Designing a nanobody against the ribonuclease P protein

This site on the ribonuclease P protein component of Limosilactobacillus fermentum poses a mixed chemical problem. Hydrophobic and polar groups lie side by side on its strands, with charged helices and loops around them, so a binder must cover the greasy surface while compensating polar groups for the water they lose. All structures and outcomes here come from a structure prediction model, and real binding may differ.

Target sequence: MKKSYRIKKESDFQRVFETHNSVANHKFVIYQMQKPNQPHFRVGISVGKKVGNAVQRGWVKRRIRQTLLEVKPELKQDVDFLVIARKSAADLSMKEIKKNLVHALTLAHLFEEK

Starting nanobody: QVQLQESGGGLVQPGSSLRLSCAASGFIFDLYLMAWVRQAPGKGPEWVSSIIDEDGLIIYATSVKGRFSISRDNPSKTLYLQMNSLRPEDSAVYYCAREAPNYQRNSIEYRGQGTQVTVSS

The predicted pose of the binder on its target:
């Protein structure tokens, strides 16, 4: 996923979190912020220390990015959002990460209406 | 029935510290994001801090960052707020809160009865 799609500044991450517009399932928490006039979405990914060591956290983060890349054409564009992996995401397979993340994104209404 | 019981407030001088506790029951504590919210007389509620998981993502309001520390102990179903370098502006009733998932709405679902913090010389 291109760097322009990533929230890089900690202050931008903080602003999305401070909306308190969140949904959660057992595996992921999604925060979002409306960004009118933004040409495409931006996403921040947080995988906490409870998920595992640096290698395990990196693996989970890469699978989240892969899922986001796969669903990218269907996502709303005028939004910044956060994907936060919960402790229970630590041992999920790629298929389970995709299933649970798509479910969380659906609960958040982040898919475009056709 | 969801219950949240705050404690640990008091009357203290500026620069003092206090530790607030919140005992939770009636729900699966580990599954919920937890927060502290405060309300000063004549003002609306102000979010203070949220914690997602034990030792997980923690976010603070700008006004308290660096002075306050949120934590939770999931086995004991307890939420904490360590407040250091207290200022008169921190005087408020502090509420323990459970955040509810919702779509593009304010997510704070439940509050306890609160604990009074008064910072005065």
């Amino acid at each position: 996923m291109k760097k322009s799609y990533r929230i890089k500044k900690e202050s931008d991450f903080q602003r999305v979190f401070e909306t308190h517009n969140s949904v959660a399932n057992h595996k992921f928490v999604i925060y979002q912020m409306q960004k009118p006039n933004q040409p495409h979405f931006r996403v921040g990914i947080s995988v906490g220390k409870k998920v595992g060591n640096a290698v395990q956290r990196g693996w989970v983060k890469r699978r989240i990015r892969q899922t986001l890349l796969e669903v990218k054409p269907e996502l709303k564009q005028d939004v910044d959002f956060l994907v936060i992996a919960r402790k229970s995401a630590a041992d999920l397979s790629m298929k389970e990460i995709k299933k649970n993340l798509v479910h969380a994104l659906t609960l958040a209404h982040l898919f475009e209406e056709k | 029935q969801v219950q949240l019981q705050e404690s640990g407030g008091g009357l203290v001088q500026p620069g003092s510290s206090l530790r607030l506790s919140c005992a939770a029951s009636g729900f699966i504590f580990d599954l919920y994001l937890m927060a502290w919210v405060r309300q000063a007389p004549g003002k609306g509620p102000e979010w203070v801090s949220s914690i997602i998981d034990e030792d997980g993502l923690i976010i603070y309001a700008t006004s308290v960052k660096g002075r306050f520390s949120i934590s939770r102990d999931n086995p004991s179903k307890t939420l904490y707020l360590q407040m250091n370098s207290l200022r008169p502006e921190d005087s408020a009733v502090y509420y323990c809160a459970r955040e509810a998932p919702n779509y593009q709405r304010n997510s704070i679902e439940y509050r306890g009865q609160g604990t009074q913090v008064t910072v005065s010389s």

Numbering runs sequentially along each chain, without an antibody scheme. Residues belong to the binder unless assigned to the target. Each variant is made from, and compared with, the best design so far, called the reference.

1. What does p.Asp53Glu/p.Ala100Asn do? It is predicted to improve binding, and both edits enter the reference. In CDR2, Glu53 keeps the salt bridge to target Arg86. In CDR3, Ala100 only grazes target Ser22, whereas Asn100 hydrogen-bonds to its backbone. That bond may outweigh the lost packing of Trp47 and Ser50 against target Phe17, though neither edit is tested alone.

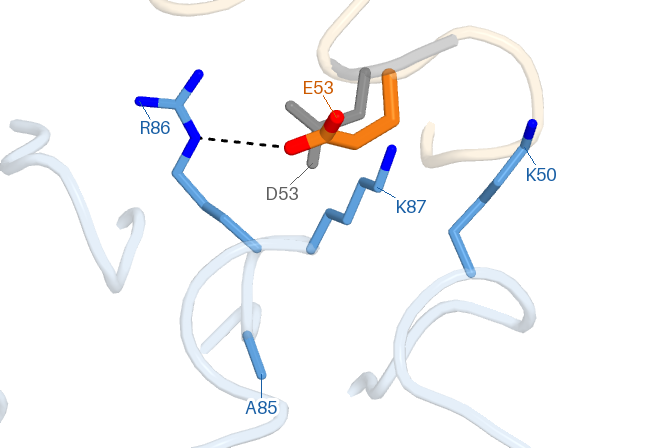
The p.Asp53Glu edit, with the old side chain in gray, the new one in orange, and target Lys50, Ala85, Arg86 and Lys87 in blue. Dashes in these pictures mark polar contacts in a single prediction; the discussion ignores those that don't recur across predictions.

2. How does p.Tyr103Leu/p.Asn106Tyr/p.Ile108Lys fare in CDR3? It comes out behind in the prediction. In the reference, Tyr103 rests on target Leu107 and Ile108 on target His20, while Asn106 has no steady partner. The variant cannot be placed reliably, so disrupted packing is only a possible cause.

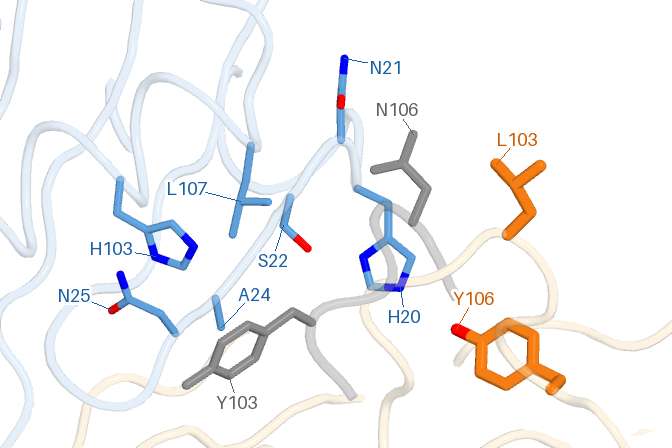
The p.Tyr103Leu/p.Asn106Tyr edits, laid onto the reference pose near target His20, Asn21, Ser22 and Leu107.

3. What follows from p.Leu31Val in CDR1? The variant is expected to be a weaker binder. Leu31 lies against target His26 and makes a backbone hydrogen bond to target Arg86. The shorter, beta-branched valine may fit this spot less well, but there is no dependable pose to show how.

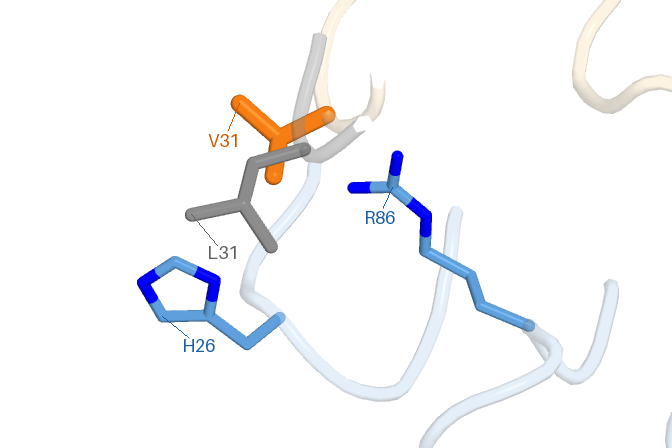
The p.Leu31Val edit beside target His26 and Arg86.

4. And p.Leu31Asp/p.Asn106Leu/p.Ser107Leu? This is a predicted loss. Asp31 keeps the backbone bond to target Arg86 but gives up the packing on target His26. Leu106 gains contact with target His20, which Glu99 and Ile108 both lose, and binder position 107 stays unengaged. The new contact apparently does not repay the losses.

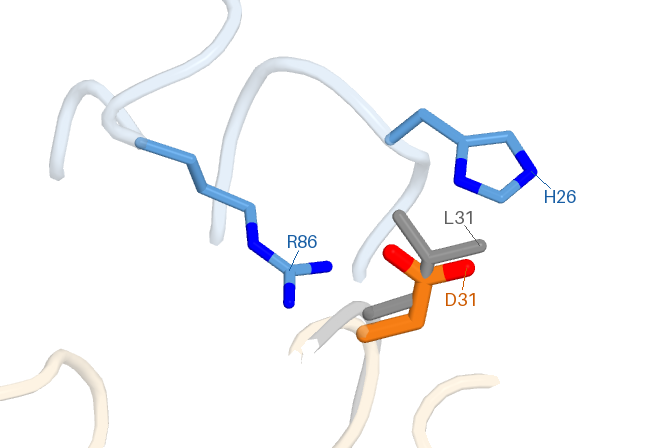
The p.Leu31Asp edit with target His26 and Arg86.

5. What comes of p.Gly56Ser/p.Glu99Gln/p.Ile108Met? It is predicted to stabilize the complex greatly and becomes the reference. Ser56 reaches target Lys49, where glycine had no steady contact. Gln99 replaces glutamate's hydrogen bond to target His20 with bonds to target Ser22 and Tyr31, plausibly because an amide can donate as well as accept. Met108 lacks isoleucine's contact with target His20. Glu53 also leaves target Arg86 to lie against target Lys50 and Lys87, bonding to the latter's backbone. The gain belongs to the edits as a group.

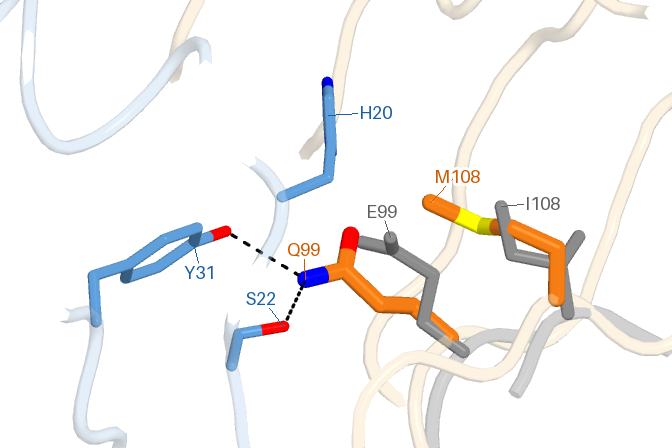
The p.Glu99Gln/p.Ile108Met edits near target His20, Ser22 and Tyr31.

6. How does p.Gln99Phe compare? It is predicted to impair binding severely. The ring cannot replace glutamine's hydrogen bonds and only brushes target His20, Ser22 and Tyr31. The pose shifts, bonding Ser107 to the backbone of target His20 but separating Leu33 from target Ala24 and Ser56 from target Lys49. The target's hydroxyl groups here seem to need a polar partner.

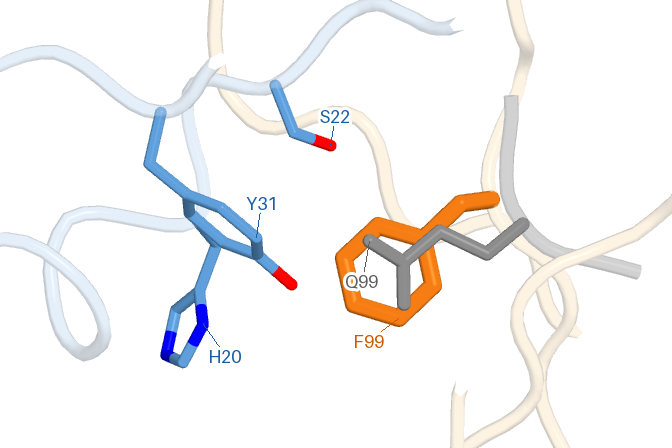
The p.Gln99Phe edit among target His20, Ser22 and Tyr31.

7. What happens with p.Asp55Asn in CDR2? The result is a large predicted loss. Asp55 forms a salt bridge with target Lys50, which the neutral asparagine hardly reaches, and neighbouring Glu53 and Ser56 lose their packing on target Lys50 and Lys49. Since the side chains are similar in size, charge is the likely explanation.

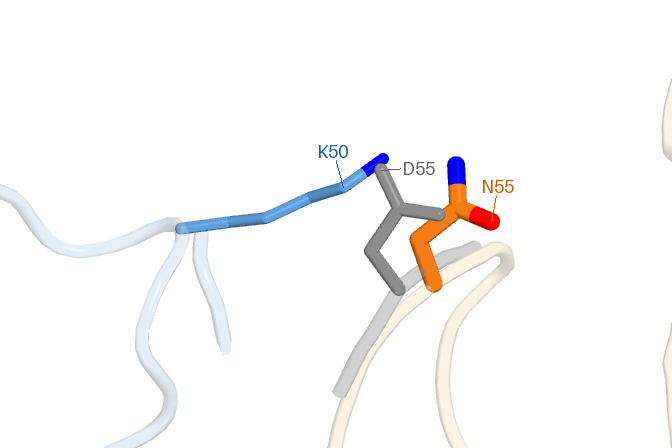
The p.Asp55Asn edit beside target Lys50.

8. Where does p.Leu31Asp/p.Asn100Ser land? It comes out far behind in the prediction. Position 31 retains its backbone bond to target Arg86. Asn100 hydrogen-bonds to both the side chain and backbone of target Ser22 and nestles against target Val23, whereas Ser100 holds no steady contact. Serine may be too short, although the edit at 31 could share the blame.

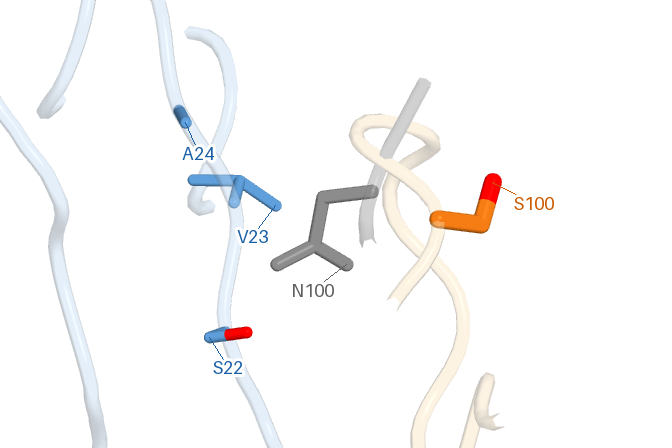
The p.Asn100Ser edit alongside target Ser22, Val23 and Ala24.

9. What about p.Leu31Glu/p.Gln99Met? This variant is expected to be a much weaker binder. Glu31 preserves the backbone bond to target Arg86, but Met99 loses the bonds to target Ser22 and Tyr31, and Asn100 lets go of the target's Ser22 backbone. This again suggests a need for an amide at 99, without excluding a cost from Glu31.

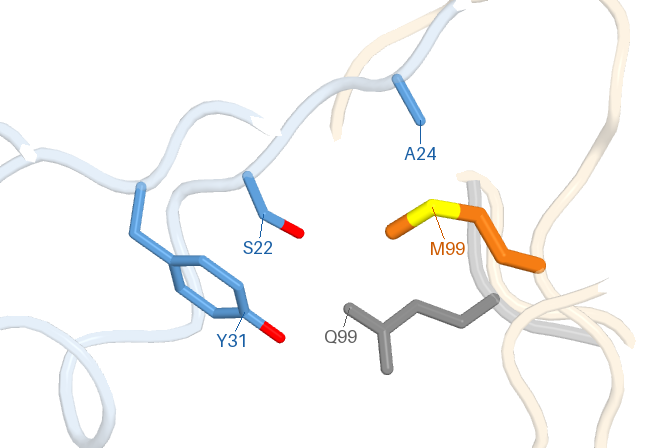
The p.Gln99Met edit with target Ser22, Ala24 and Tyr31.

10. What effect does p.Gln104Ile have in CDR3? It is predicted to destabilize the complex sharply. Gln104 skims target Ser22 and Val23, while isoleucine settles against target Ala108 and His109. Meanwhile Leu33, Glu53 and Ile59 lose their packing on target Ala24, Lys50 and Tyr31, respectively. The local contact seems to come at the expense of the wider fit.

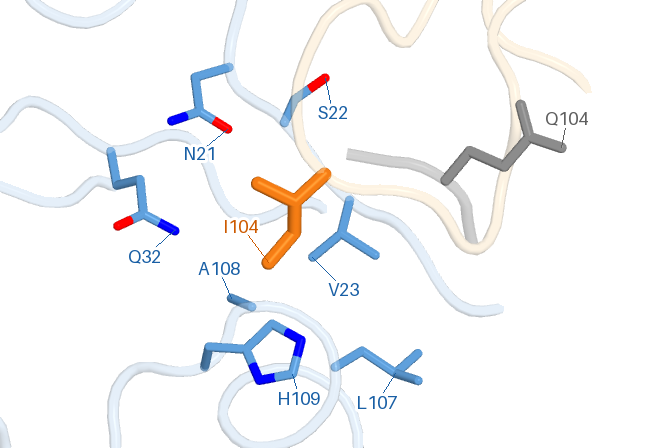
The p.Gln104Ile edit, with the old binder laid onto the new pose, near target Ser22, Val23, Ala108 and His109.

11. How does p.Ile52Glu/p.Ser56Glu perform in CDR2? It falls far behind in the prediction, with no trustworthy pose. In the reference, Ile52 covers target Val29 and Ile84, and Ser56 touches target Lys49. Burying a carboxylate on that hydrophobic patch is probably costly even with lysines nearby, but the two edits are not separated.

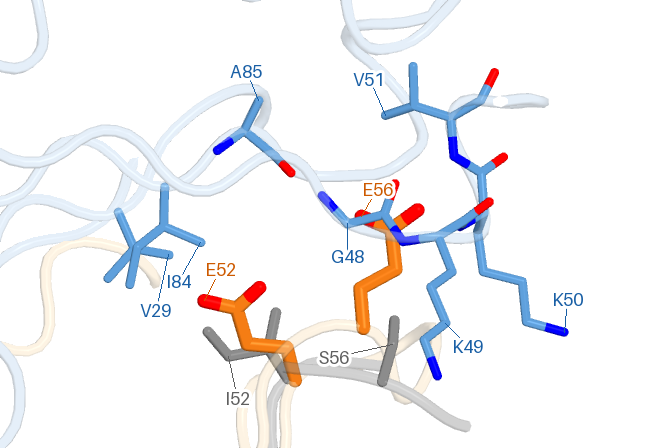
The p.Ile52Glu/p.Ser56Glu edits, laid onto the reference pose near target Val29, Lys49, Lys50 and Ile84.

12. What does p.Leu33Tyr/p.Leu57Met/p.Tyr103Val bring? It brings a large predicted loss. Each edit alters a packing residue in a different CDR: Leu33 on target Ala24 and Val29, Leu57 on target Gly48 and Ile84, and Tyr103 on target Asn25, His26, His103 and Leu107. Poorer shape matching is plausible, but the variant's placement is too uncertain to say where.

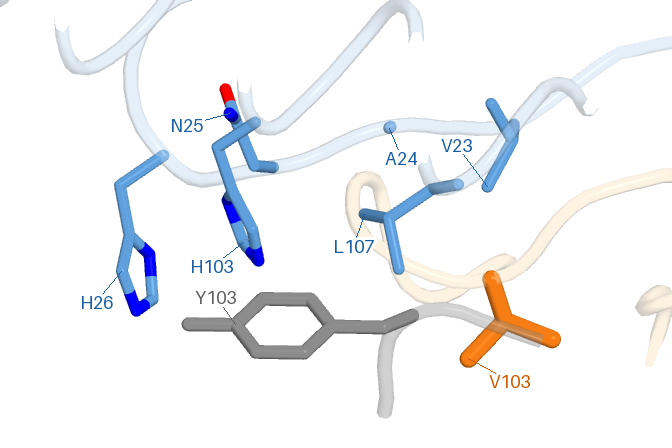
The p.Tyr103Val edit, laid onto the reference pose near target Asn25, His26, His103 and Leu107.

13. And p.Ile59Tyr in CDR2? It is predicted to impair binding greatly. Isoleucine spans target Phe17 and Tyr31, while tyrosine keeps only the former. Trp47 and Ser50 regain target Phe17, but Leu33 and Ile52 come off target Ala24 and Val29. The larger ring may prop the binder away from the strands.

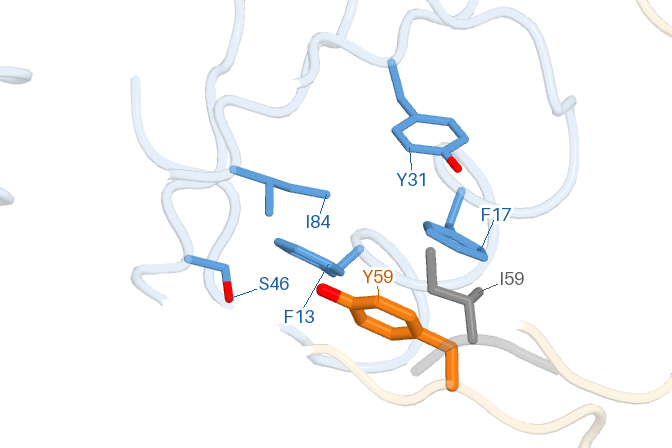
The p.Ile59Tyr edit among target Phe13, Phe17, Tyr31, Ser46 and Ile84.

14. How does p.Leu33Phe/p.Asn106Leu turn out? A much weaker binder is expected. Phe33 keeps target Val29 but loses target Ala24. In this reference, Asn106 hydrogen-bonds to target Asn21 and the backbone of target Ser22, and leucine trades that network for packing on target His20. Leu31 also loses its bond to target Arg86. Extra bulk at 33, lost polarity at 106, or both could be responsible.

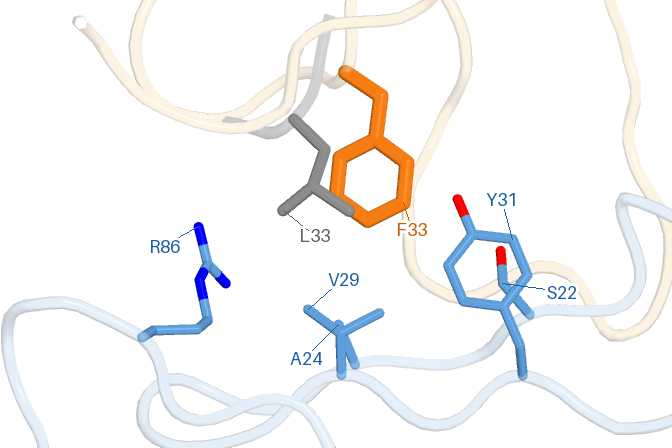
The p.Leu33Phe edit near target Ala24, Val29 and Tyr31.

15. What results from p.Asn100Asp? It is predicted to destabilize the complex severely. Despite its similar shape, aspartate keeps none of asparagine's steady contacts with target Ser22 and Val23, and Glu53 moves from target Lys50 and Lys87 back to target Arg86. Losing the amide's hydrogen-bond donor while adding a charge is a likely cause.

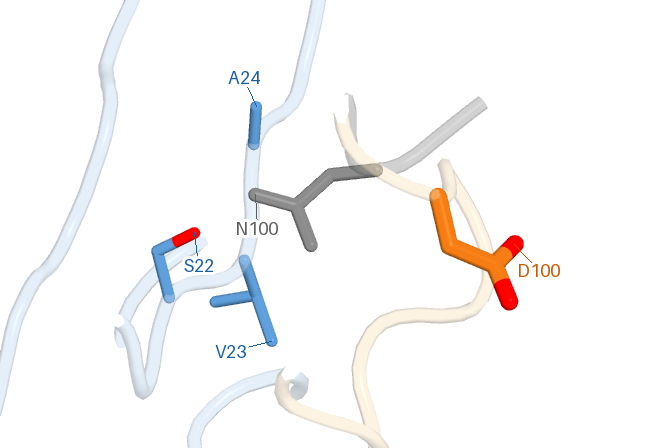
The p.Asn100Asp edit alongside target Ser22, Val23 and Ala24.

16. Where does p.Ile58Glu in CDR2 land? It comes out ahead in the prediction and is carried forward. Neither side chain has a steady target contact, and Glu53 loses its packing on target Lys50, so the contacts do not explain the gain.

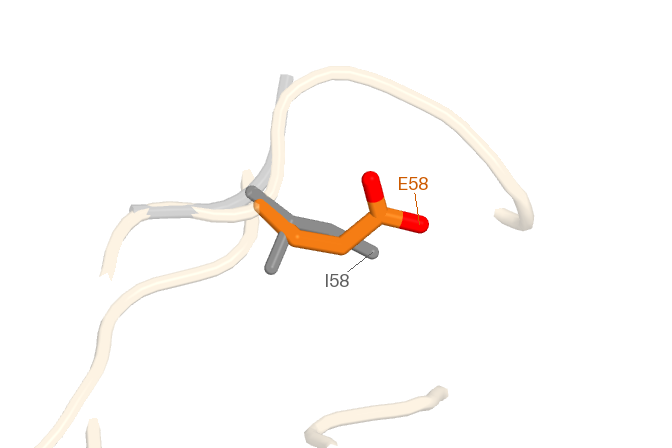
The p.Ile58Glu edit, with no target residue close enough to be drawn.

The best design overall is variant 16, which carries p.Asp53Glu/p.Gly56Ser/p.Ile58Glu/p.Glu99Gln/p.Ala100Asn/p.Ile108Met. It is expected to be a much stronger binder than the start, and its interface is predicted with confidence.

Final sequence: QVQLQESGGGLVQPGSSLRLSCAASGFIFDLYLMAWVRQAPGKGPEWVSSIIEEDSLEIYATSVKGRFSISRDNPSKTLYLQMNSLRPEDSAVYYCARQNPNYQRNSMEYRGQGTQVTVSS

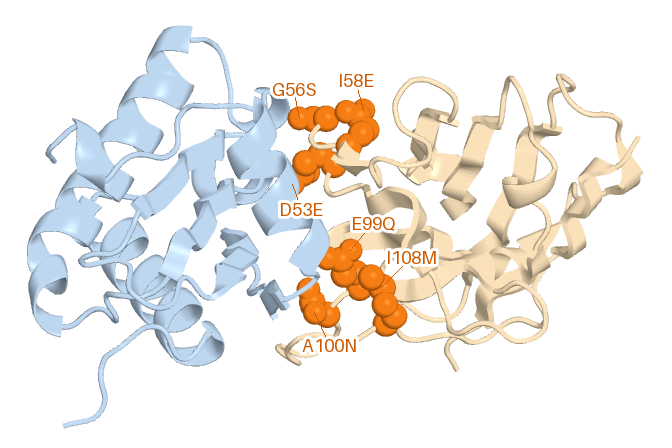
The whole final complex, with the target in pale blue, the binder in pale orange, and side chains that differ from the start as orange spheres.

Against this target, the predictions favor neutral amides facing the strand around target Ser22. Single edits support Gln99 and Asn100, and the contacts of Asn106 suggest a similar role. Beside them, aliphatic side chains at binder positions 33, 52, 57 and 59 cover target Phe17, Ala24, Val29, Tyr31 and Ile84, with the most direct evidence for Ile59. Leucine is preferred at 31, while Tyr103 and Arg105 cover the area around target Leu107.

Near the target's lysines, the predictions favor an acidic, polar CDR2. That means retaining Asp55 and Glu58, although neither has a steady contact in the final model, with Glu53 and Ser56 bonding to the backbones of target Lys87 and Lys49. Framework Tyr60, Thr62 and Lys65 add polar contacts along the target helix bearing Glu10, Gln14 and Glu18, but no edit tests them.

The predictions disfavor hydrophobic replacements at 99 or 104, aspartate at 100, neutralizing 55 and a bulky ring at 59. Less directly, they also argue against charge at 31 or 52 and aromatic residues at 33.